# A nanobody at the surface of uracil-DNA glycosylase

Target, a bacterial uracil-DNA glycosylase: MQIITDWNEELANEFKQPYFQQLIQAVQHAYEKETVFPAKQDLFRAFNETPFNQTKVVIIGQDPYHGVNQANGLSFSVAKGQTIPPSLRNIFKELSDDMQISEPKHGDLTGWANQGVLLLNSVLTVRDGEAFSHQNLGWEQFTDHVIEKISKQKENVVFILWGKHALKKGQTINPFKHLVIHSAHPSPLSAYRGFFGSKPFSKTNQYLIEKGKNPIDWRIS

Starting nanobody: DVQLVESGGGLVQPGGSLRLSCAASGFTFSDYVLGWFRQAPGKEREFIGAIRSTNDIKFYAVSVKGRFTISRDNSKNTLYLQMNSLRPEDTAVYYCAALRILLDSGTQEKYWGQGTLVTVSS

Co-folded model of the target and the binder:
């Protein structure tokens, strides 16, 4: 359970807070006593794959997938060989339509993360089979600070906020300094109510180019 | 249609204070994030501060934090900027801005006022 990138320095003061110490103790205890996802080595994977200085896009998820072998530490992502979950399937459908590329054949989003897409869940752990089971451990306070840090310290970052939970999470983002793209959530329950046609991938790349940054190659290979 | 009108600019001595107002019309004030920008001669427009319409979450540029205070009165559709401890480098045209995030379209609507001049000079 270790952050090995420049996030370690950027979050150092937060790691010293009493609430965070209590959070980590509760999470460590949960890993010891229960089946918890993602695997312990993947807990901070979003921060390790996408350093603070490389972060130019943020995609906010809620909590990890709660099924065996699904969650891999990156929001919406699953390892190669795993069944593509329903929300990710809809994300890939919109990607294909928006960017005019073939639908991805696997759900591992590591390639996005390595290009500066921070794939951040609001809650970083979940008990097997019990969605949102760790939402009250203090993860949301920690990830609120992460989002606020990006908003305050960086400029011209794209925040992609799908659904009402992500929109609420993004209230501390300065929308005059950053691009905020929000729409309905890609879940099958909501995707036809404004996720499809929202074109978040092309809008992101247009903004990055306008700000002199390299666009994201959204292809999954 | 959306209209933003700034007022309260003028000439002030260093160390002085001014309060800017931005009267908004043509939209529901509570659906917006409201902000102040400034543009000094020959420079790009600079973010000063912003406030969300539905709560008191505020944002400030480092250059003005502690000296400037942003506020709003939703019943009057008015945004305010209280500027204290003014310096010559605060001389600029100050612009009010309103930004609406359209959830169902993912498109941001941004509107600007015409500006009000603030000159800080002895």
């Amino acid at each position: 359970m270790q952050i090995i990138t420049d996030w370690n320095e950027e979050l150092a003061n937060e790691f010293k807070q009493p609430y965070f110490q209590q959070l980590i103790q509760a999470v460590q205890h949960a890993y010891e006593k229960e089946t918890v996802f993602p695997a312990k080595q993947d807990l901070f994977r979003a921060f390790n794959e996408t350093p603070f200085n490389q972060t130019k896009v943020v995609i906010i998820g809620q909590d990890p997938y709660h099924g065996v072998n699904q969650a891999n530490g990156l929001s919406f992502s699953v390892a190669k060989g795993q069944t593509i979950p329903p929300s990710l399937r809809n994300i890939f459908k919109e990607l294909s339509d928006d960017m005019q590329i073939s639908e991805p054949k696997h759900g591992d989003l590591t390639g996005w993360a390595n290009q500066g897409v921070l794939l951040l869940n609001s809650v970083l752990t979940v008990r097997d089979g019990e969605a949102f089971s760790h939402q009250n451990l203090g993860w949301e306070q920690f990830t609120d600070h992460v989002i606020e840090k990006i908003s305050k310290q960086k400029e011209n970052v794209v925040f992609i906020l799908w659904g009402k939970h992500a929109l609420k999470k993004g209230q501390t983002i300065n929308p005059f300094k950053h691009l905020v793209i929000h729409s309905a959530h890609p879940s099958p329950l909501s995707a036809y109510r404004g996720f499809f046609g929202s074109k978040p991938f092309s809008k992101t790349n247009q903004y990055l180019i306008e700000k002199g940054k390299n666009p994201i190659d959204w292809r999954i290979s | 249609d959306v209209q933003l009108v700034e007022s309260g600019g003028g000439l002030v001595q260093p160390g002085g204070s001014l309060r800017l107002s931005c009267a908004a019309s043509g939209f529901t004030f509570s659906d917006y994030v409201l902000g102040w920008f400034r543009q000094a001669p020959g420079k790009e427009r600079e973010f000063i501060g912003a406030i969300r319409s539905t709560n008191d979450i505020k944002f400030y540029a480092v250059s003005v934090k502690g000296r400037f205070t942003i506020s709003r009165d939703n019943s009057k559709n008015t945004l305010y900027l209280q500027m204290n401890s003014l310096r010559p480098e605060d001389t600029a045209v100050y612009y009010c801005a309103a930004l609406r995030i359209l959830l169902d379209s993912g498109t941001q609507e941004k509107y600007w006022g015409q500006g009000t001049l603030v000159t800080v000079s002895s």

Residues are numbered sequentially along each chain, without an antibody numbering scheme. Every structure and binding verdict here came from computation rather than experiment.

The site comprised the target's Q171–F176 loop, a strand carrying L179, V180, H182 and S183, a second loop around G194, and K203 on a helix. In the starting model, the aromatic ring of target F176 was surrounded by nonpolar binder residues: V33 from CDR1, F37 and F47 from the framework, A50 from CDR2, and A97 and L99 from CDR3. CDR2 also met target Q171, while CDR3 ran past the strand to K203. Each mutant was made from, and compared with, the best design so far, called the incumbent.

## CDR3, CDR1 and the edge of CDR2

With D104G in place, the binder was predicted to underperform the starting design, which remained the incumbent. This CDR3 aspartate had only grazed target G194, and the glycine lay just as loosely against S183 and G194. Glycine removes a charge and frees the backbone, but such faint contacts did not explain the loss.

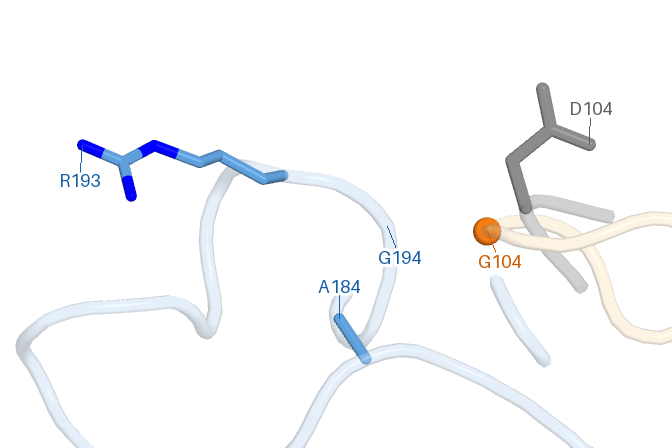
D104G is shown with the old side chain in gray, the new residue in orange, and target A184, R193 and G194 in blue. In every panel, a dashed line is a polar contact in that particular model; the text counts only contacts that most of the models share.

Next came L34M, and predicted affinity was maintained. Leucine and methionine at this CDR1 position both had only marginal contact with target F176, so exchanging one nonpolar side chain for another of similar size probably changed little at the interface. The incumbent kept L34.

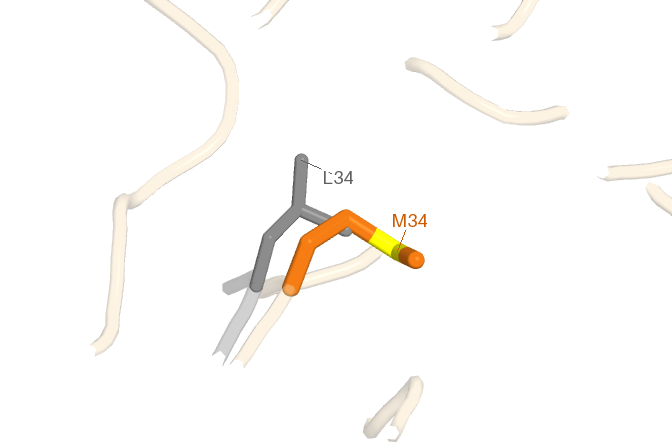
L34M is shown, with no target residue near enough to draw.

When F59M was introduced, modelled binding weakened, and the mutation was dropped. The phenylalanine, in CDR2, had rested against target T172, I173 and N174, whereas the mutant could not be placed reliably on the target. Methionine is also hydrophobic, but a flexible chain may be a poor substitute for a broad, rigid ring lying along a loop.

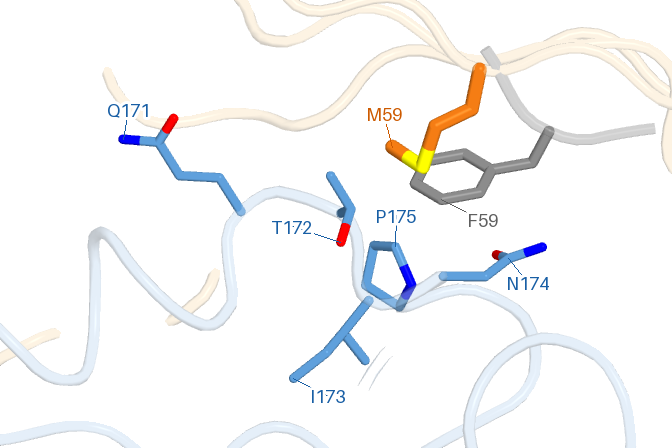
F59M is shown beside target Q171, T172, I173, N174 and P175.

In the L103P/T107D mutant, predicted recognition of the target was better, and it became the incumbent. Both positions lie in CDR3. L103 had leaned on target H182, while the proline made no consistent contact in this model. T107 had only brushed target K203, while the negatively charged aspartate formed a salt bridge with that lysine. The charge pair may have helped, as may proline's stiffening of the loop, but the mutations arrived together and neither could be credited alone.

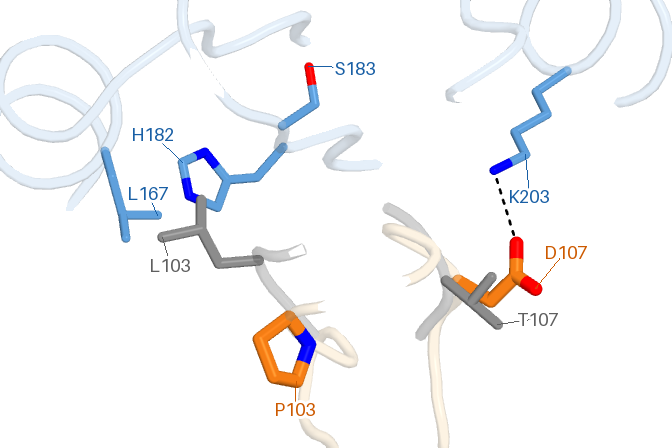
L103P/T107D is shown with target L167, H182, S183 and K203.

## CDR2 on the target's loop, CDR3 on its strand

With I57N, the binder likely ranked far below the incumbent, so I57 stayed. This CDR2 isoleucine had sat snugly against target Q171, but asparagine only skimmed Q171 and T172. Over in CDR3, the S105 backbone hydrogen bond and the D107 salt bridge to target K203 both disappeared. Even a polar residue such as glutamine offers methylene groups for nonpolar packing, and losing that support may have shifted how the whole binder sat.

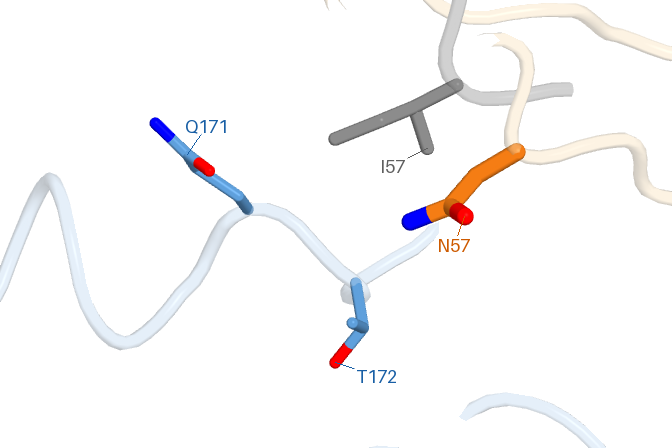
I57N is shown next to target Q171 and T172.

Carrying Q108N, the binder was predicted to outperform the incumbent, and the mutation joined L103P/T107D. In the incumbent, this CDR3 glutamine lay against target L179 and no longer made its original hydrogen bond to the backbone of target V180. Asparagine made that bond, and binder D104 gained one to the backbone of target A184. Asparagine has the same amide on a chain one methylene shorter, which plausibly suited the distance to the strand.

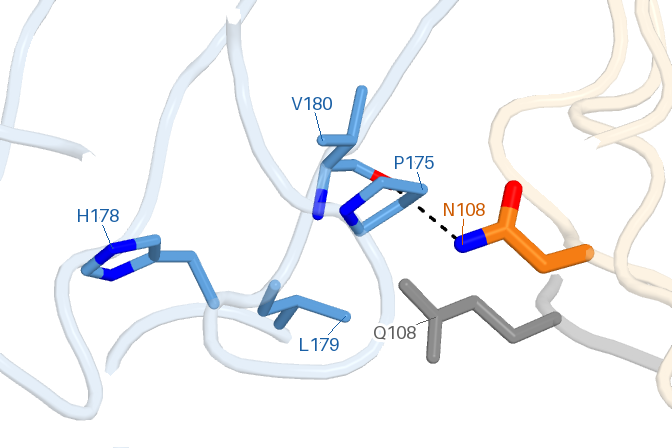
Q108N is shown with target P175, H178, L179 and V180.

For A50V, computed affinity worsened sharply, and the alanine was retained. Its methyl group, in CDR2, had pressed against target F176, and with valine no dependable binding arrangement emerged. The likely cause was crowding, since a branched side chain could occupy space needed by the target's ring. Extra hydrophobic bulk helps only where there is room for it.

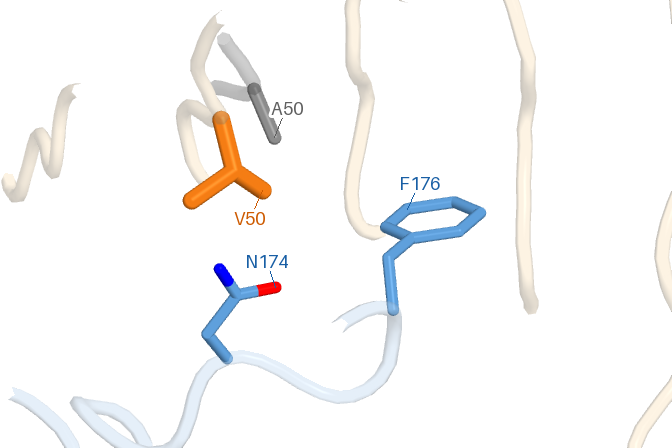
A50V is shown beside target N174 and F176.

Introducing L102E weakened predicted binding, leaving the incumbent unchanged. Both leucine and glutamate at this CDR3 position made only glancing contact with target H182. The losses appeared nearby, where binder D104 gave up its hydrogen bond to target A184 and binder D107 its salt bridge with K203. Another negative charge in an already acidic stretch may have altered the shape of the loop.

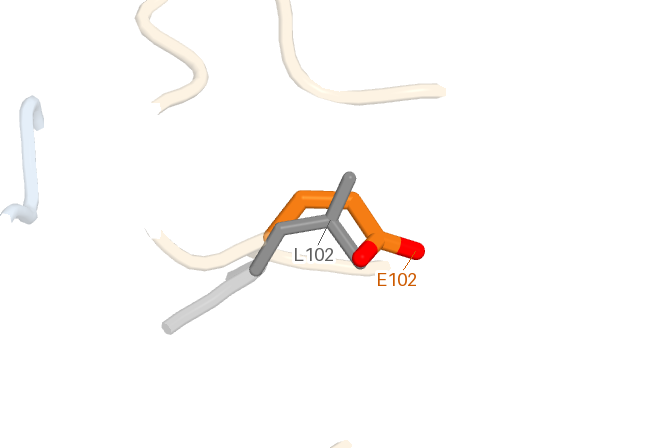
L102E is shown, with no target residue within drawing range.

In the N108F mutant, modelled recognition was far poorer, and N108 was kept. Phenylalanine's side chain cannot replace the asparagine's hydrogen bond to the backbone of target V180, and the mutant's position on the target was uncertain. Together with the glutamine comparison, this suggested that the position suited a compact polar group.

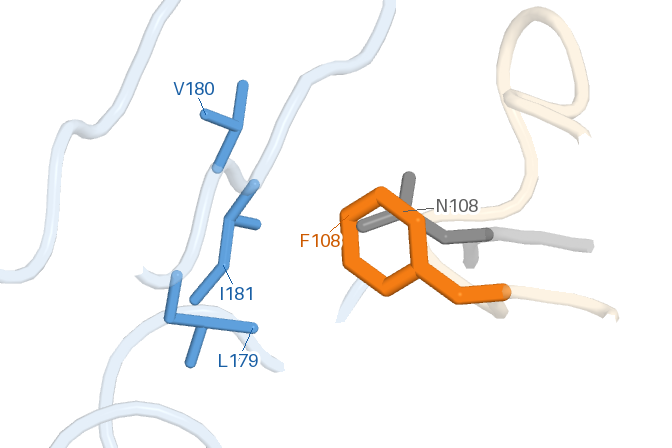
N108F is shown with target L179, V180 and I181.

## The pocket for target F176 and the tip of CDR3

With G35L, the binder was expected to rank far below the incumbent, and the mutation was discarded. The CDR1 glycine had been just within reach of target F176, and the leucine mutant yielded no trustworthy model of the complex. A residue with little contact can still matter: glycine probably left space that a leucine would fill.

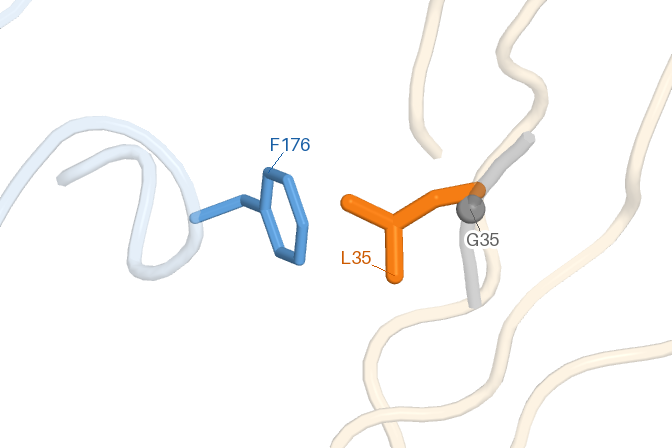
G35L is shown next to target F176.

With D104G placed in the L103P/T107D/Q108N background, the binder was predicted to outperform the incumbent and replaced it. The aspartate's hydrogen bond to the backbone of target A184 gave way to hydrogen bonds from the glycine's main chain to the backbone of target H182 and to K203. Binder D107 lost its salt bridge with K203. The same mutation had lowered predicted binding in the starting design, so its effect depended on its neighbours. Perhaps the intervening mutations had shaped CDR3 so that glycine's flexibility could bring the main chain against the strand.

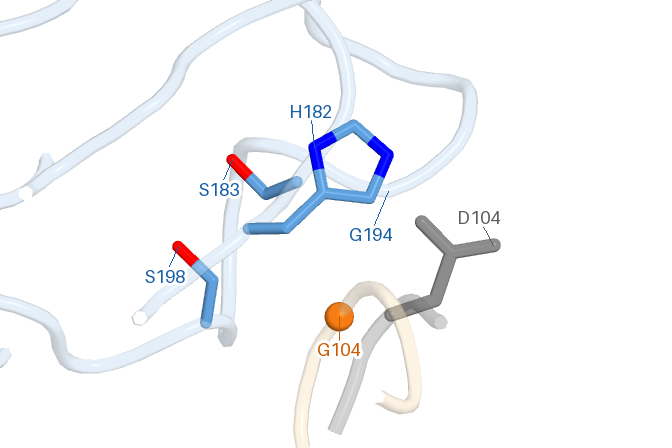
D104G is shown with target H182, S183, G194 and S198, with the old binder laid onto the new pose.

Next came G35R/G104A, and predicted affinity fell steeply, so both glycines stayed. The binder adopted a different pose, in which R35 formed a salt bridge with target E9, outside the original site, in place of glycine's light contact with F176. A104 held no stable contact, and the backbone bonds from that position to target H182 and K203 were gone. Arginine may have crowded the pocket, or alanine may have restricted the loop, and the pair did not separate these effects. A new salt bridge was no guarantee of a better design.

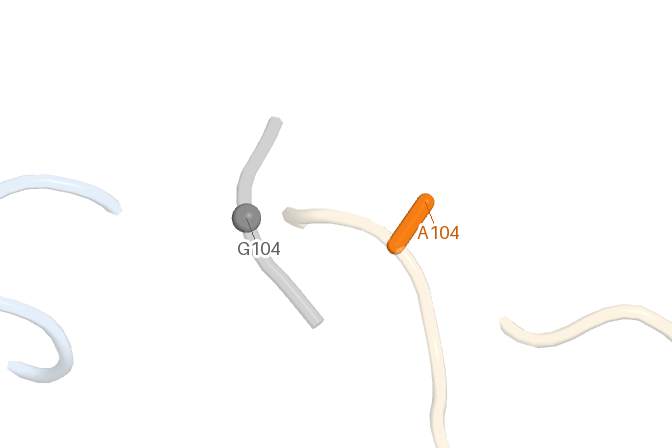
G104A is shown with the old binder laid onto the new pose and no target residue close enough to draw.

When A97Y/P103T was introduced, computed binding was greatly weakened, and neither mutation was kept. In the incumbent's CDR3, A97 sat against target F176, and P103 had by now settled onto H182. The mutant had no well-defined placement. Tyrosine could have overfilled the pocket, and threonine could have loosened a turn held by proline, but their separate contributions remained unknown.

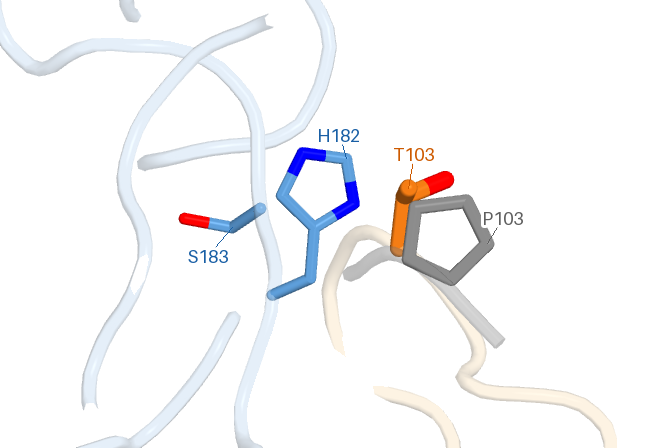
P103T is shown beside target H182 and S183.

With D107G, the binder likely ranked alongside the incumbent, which kept D107. The aspartate had only a slight contact with target K203 by this stage, and glycine made no persistent contact. Because the CDR3 backbone was already bonding to that lysine, the acidic side chain had apparently become dispensable.

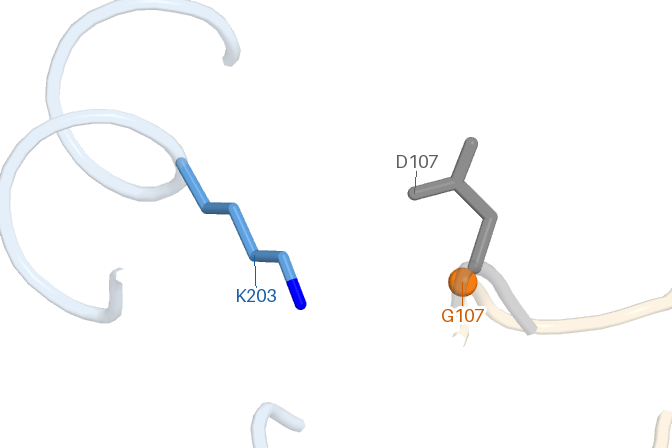
D107G is shown next to target K203.

## The whole interface

The best design overall carried L103P/D104G/T107D/Q108N. It ranked far above the start in predicted binding, and its interface was modelled with confidence.

Final nanobody: DVQLVESGGGLVQPGGSLRLSCAASGFTFSDYVLGWFRQAPGKEREFIGAIRSTNDIKFYAVSVKGRFTISRDNSKNTLYLQMNSLRPEDTAVYYCAALRILPGSGDNEKYWGQGTLVTVSS

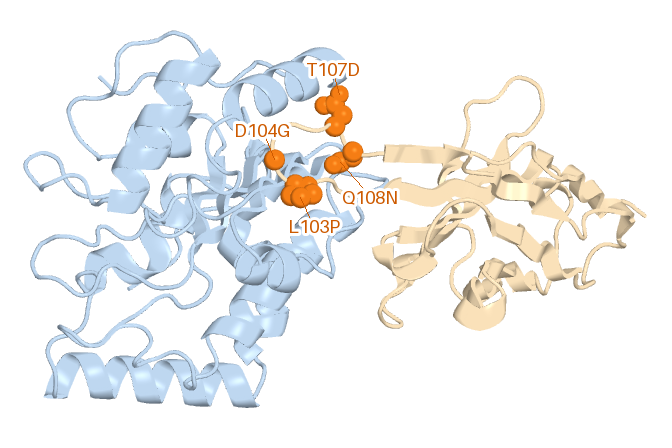
The final complex is shown with the target in pale blue, the binder in pale orange, and the side chains that differ from the start as orange spheres.

The predictions favored a nonpolar pocket for target F176, lined by binder V33, F37, F47 and L99, with small residues at 35, 50 and 97. Along target Q171–N174, they preferred a branched hydrophobic residue at binder position 57 and an aromatic ring at 59.

At the strand, they favored binder I101 against target V180, a short amide at 108 to bond with V180's backbone, and P103 against H182. Glycine at 104 was preferred only in the altered CDR3, where the backbones of G104, S105 and G106 all engaged target K203. Methionine at binder position 34 and glycine at 107 were tolerated. The changes to avoid were added bulk around target F176, a polar replacement for I57, loss of the ring at 59, an acid at 102 and a large aromatic at 108.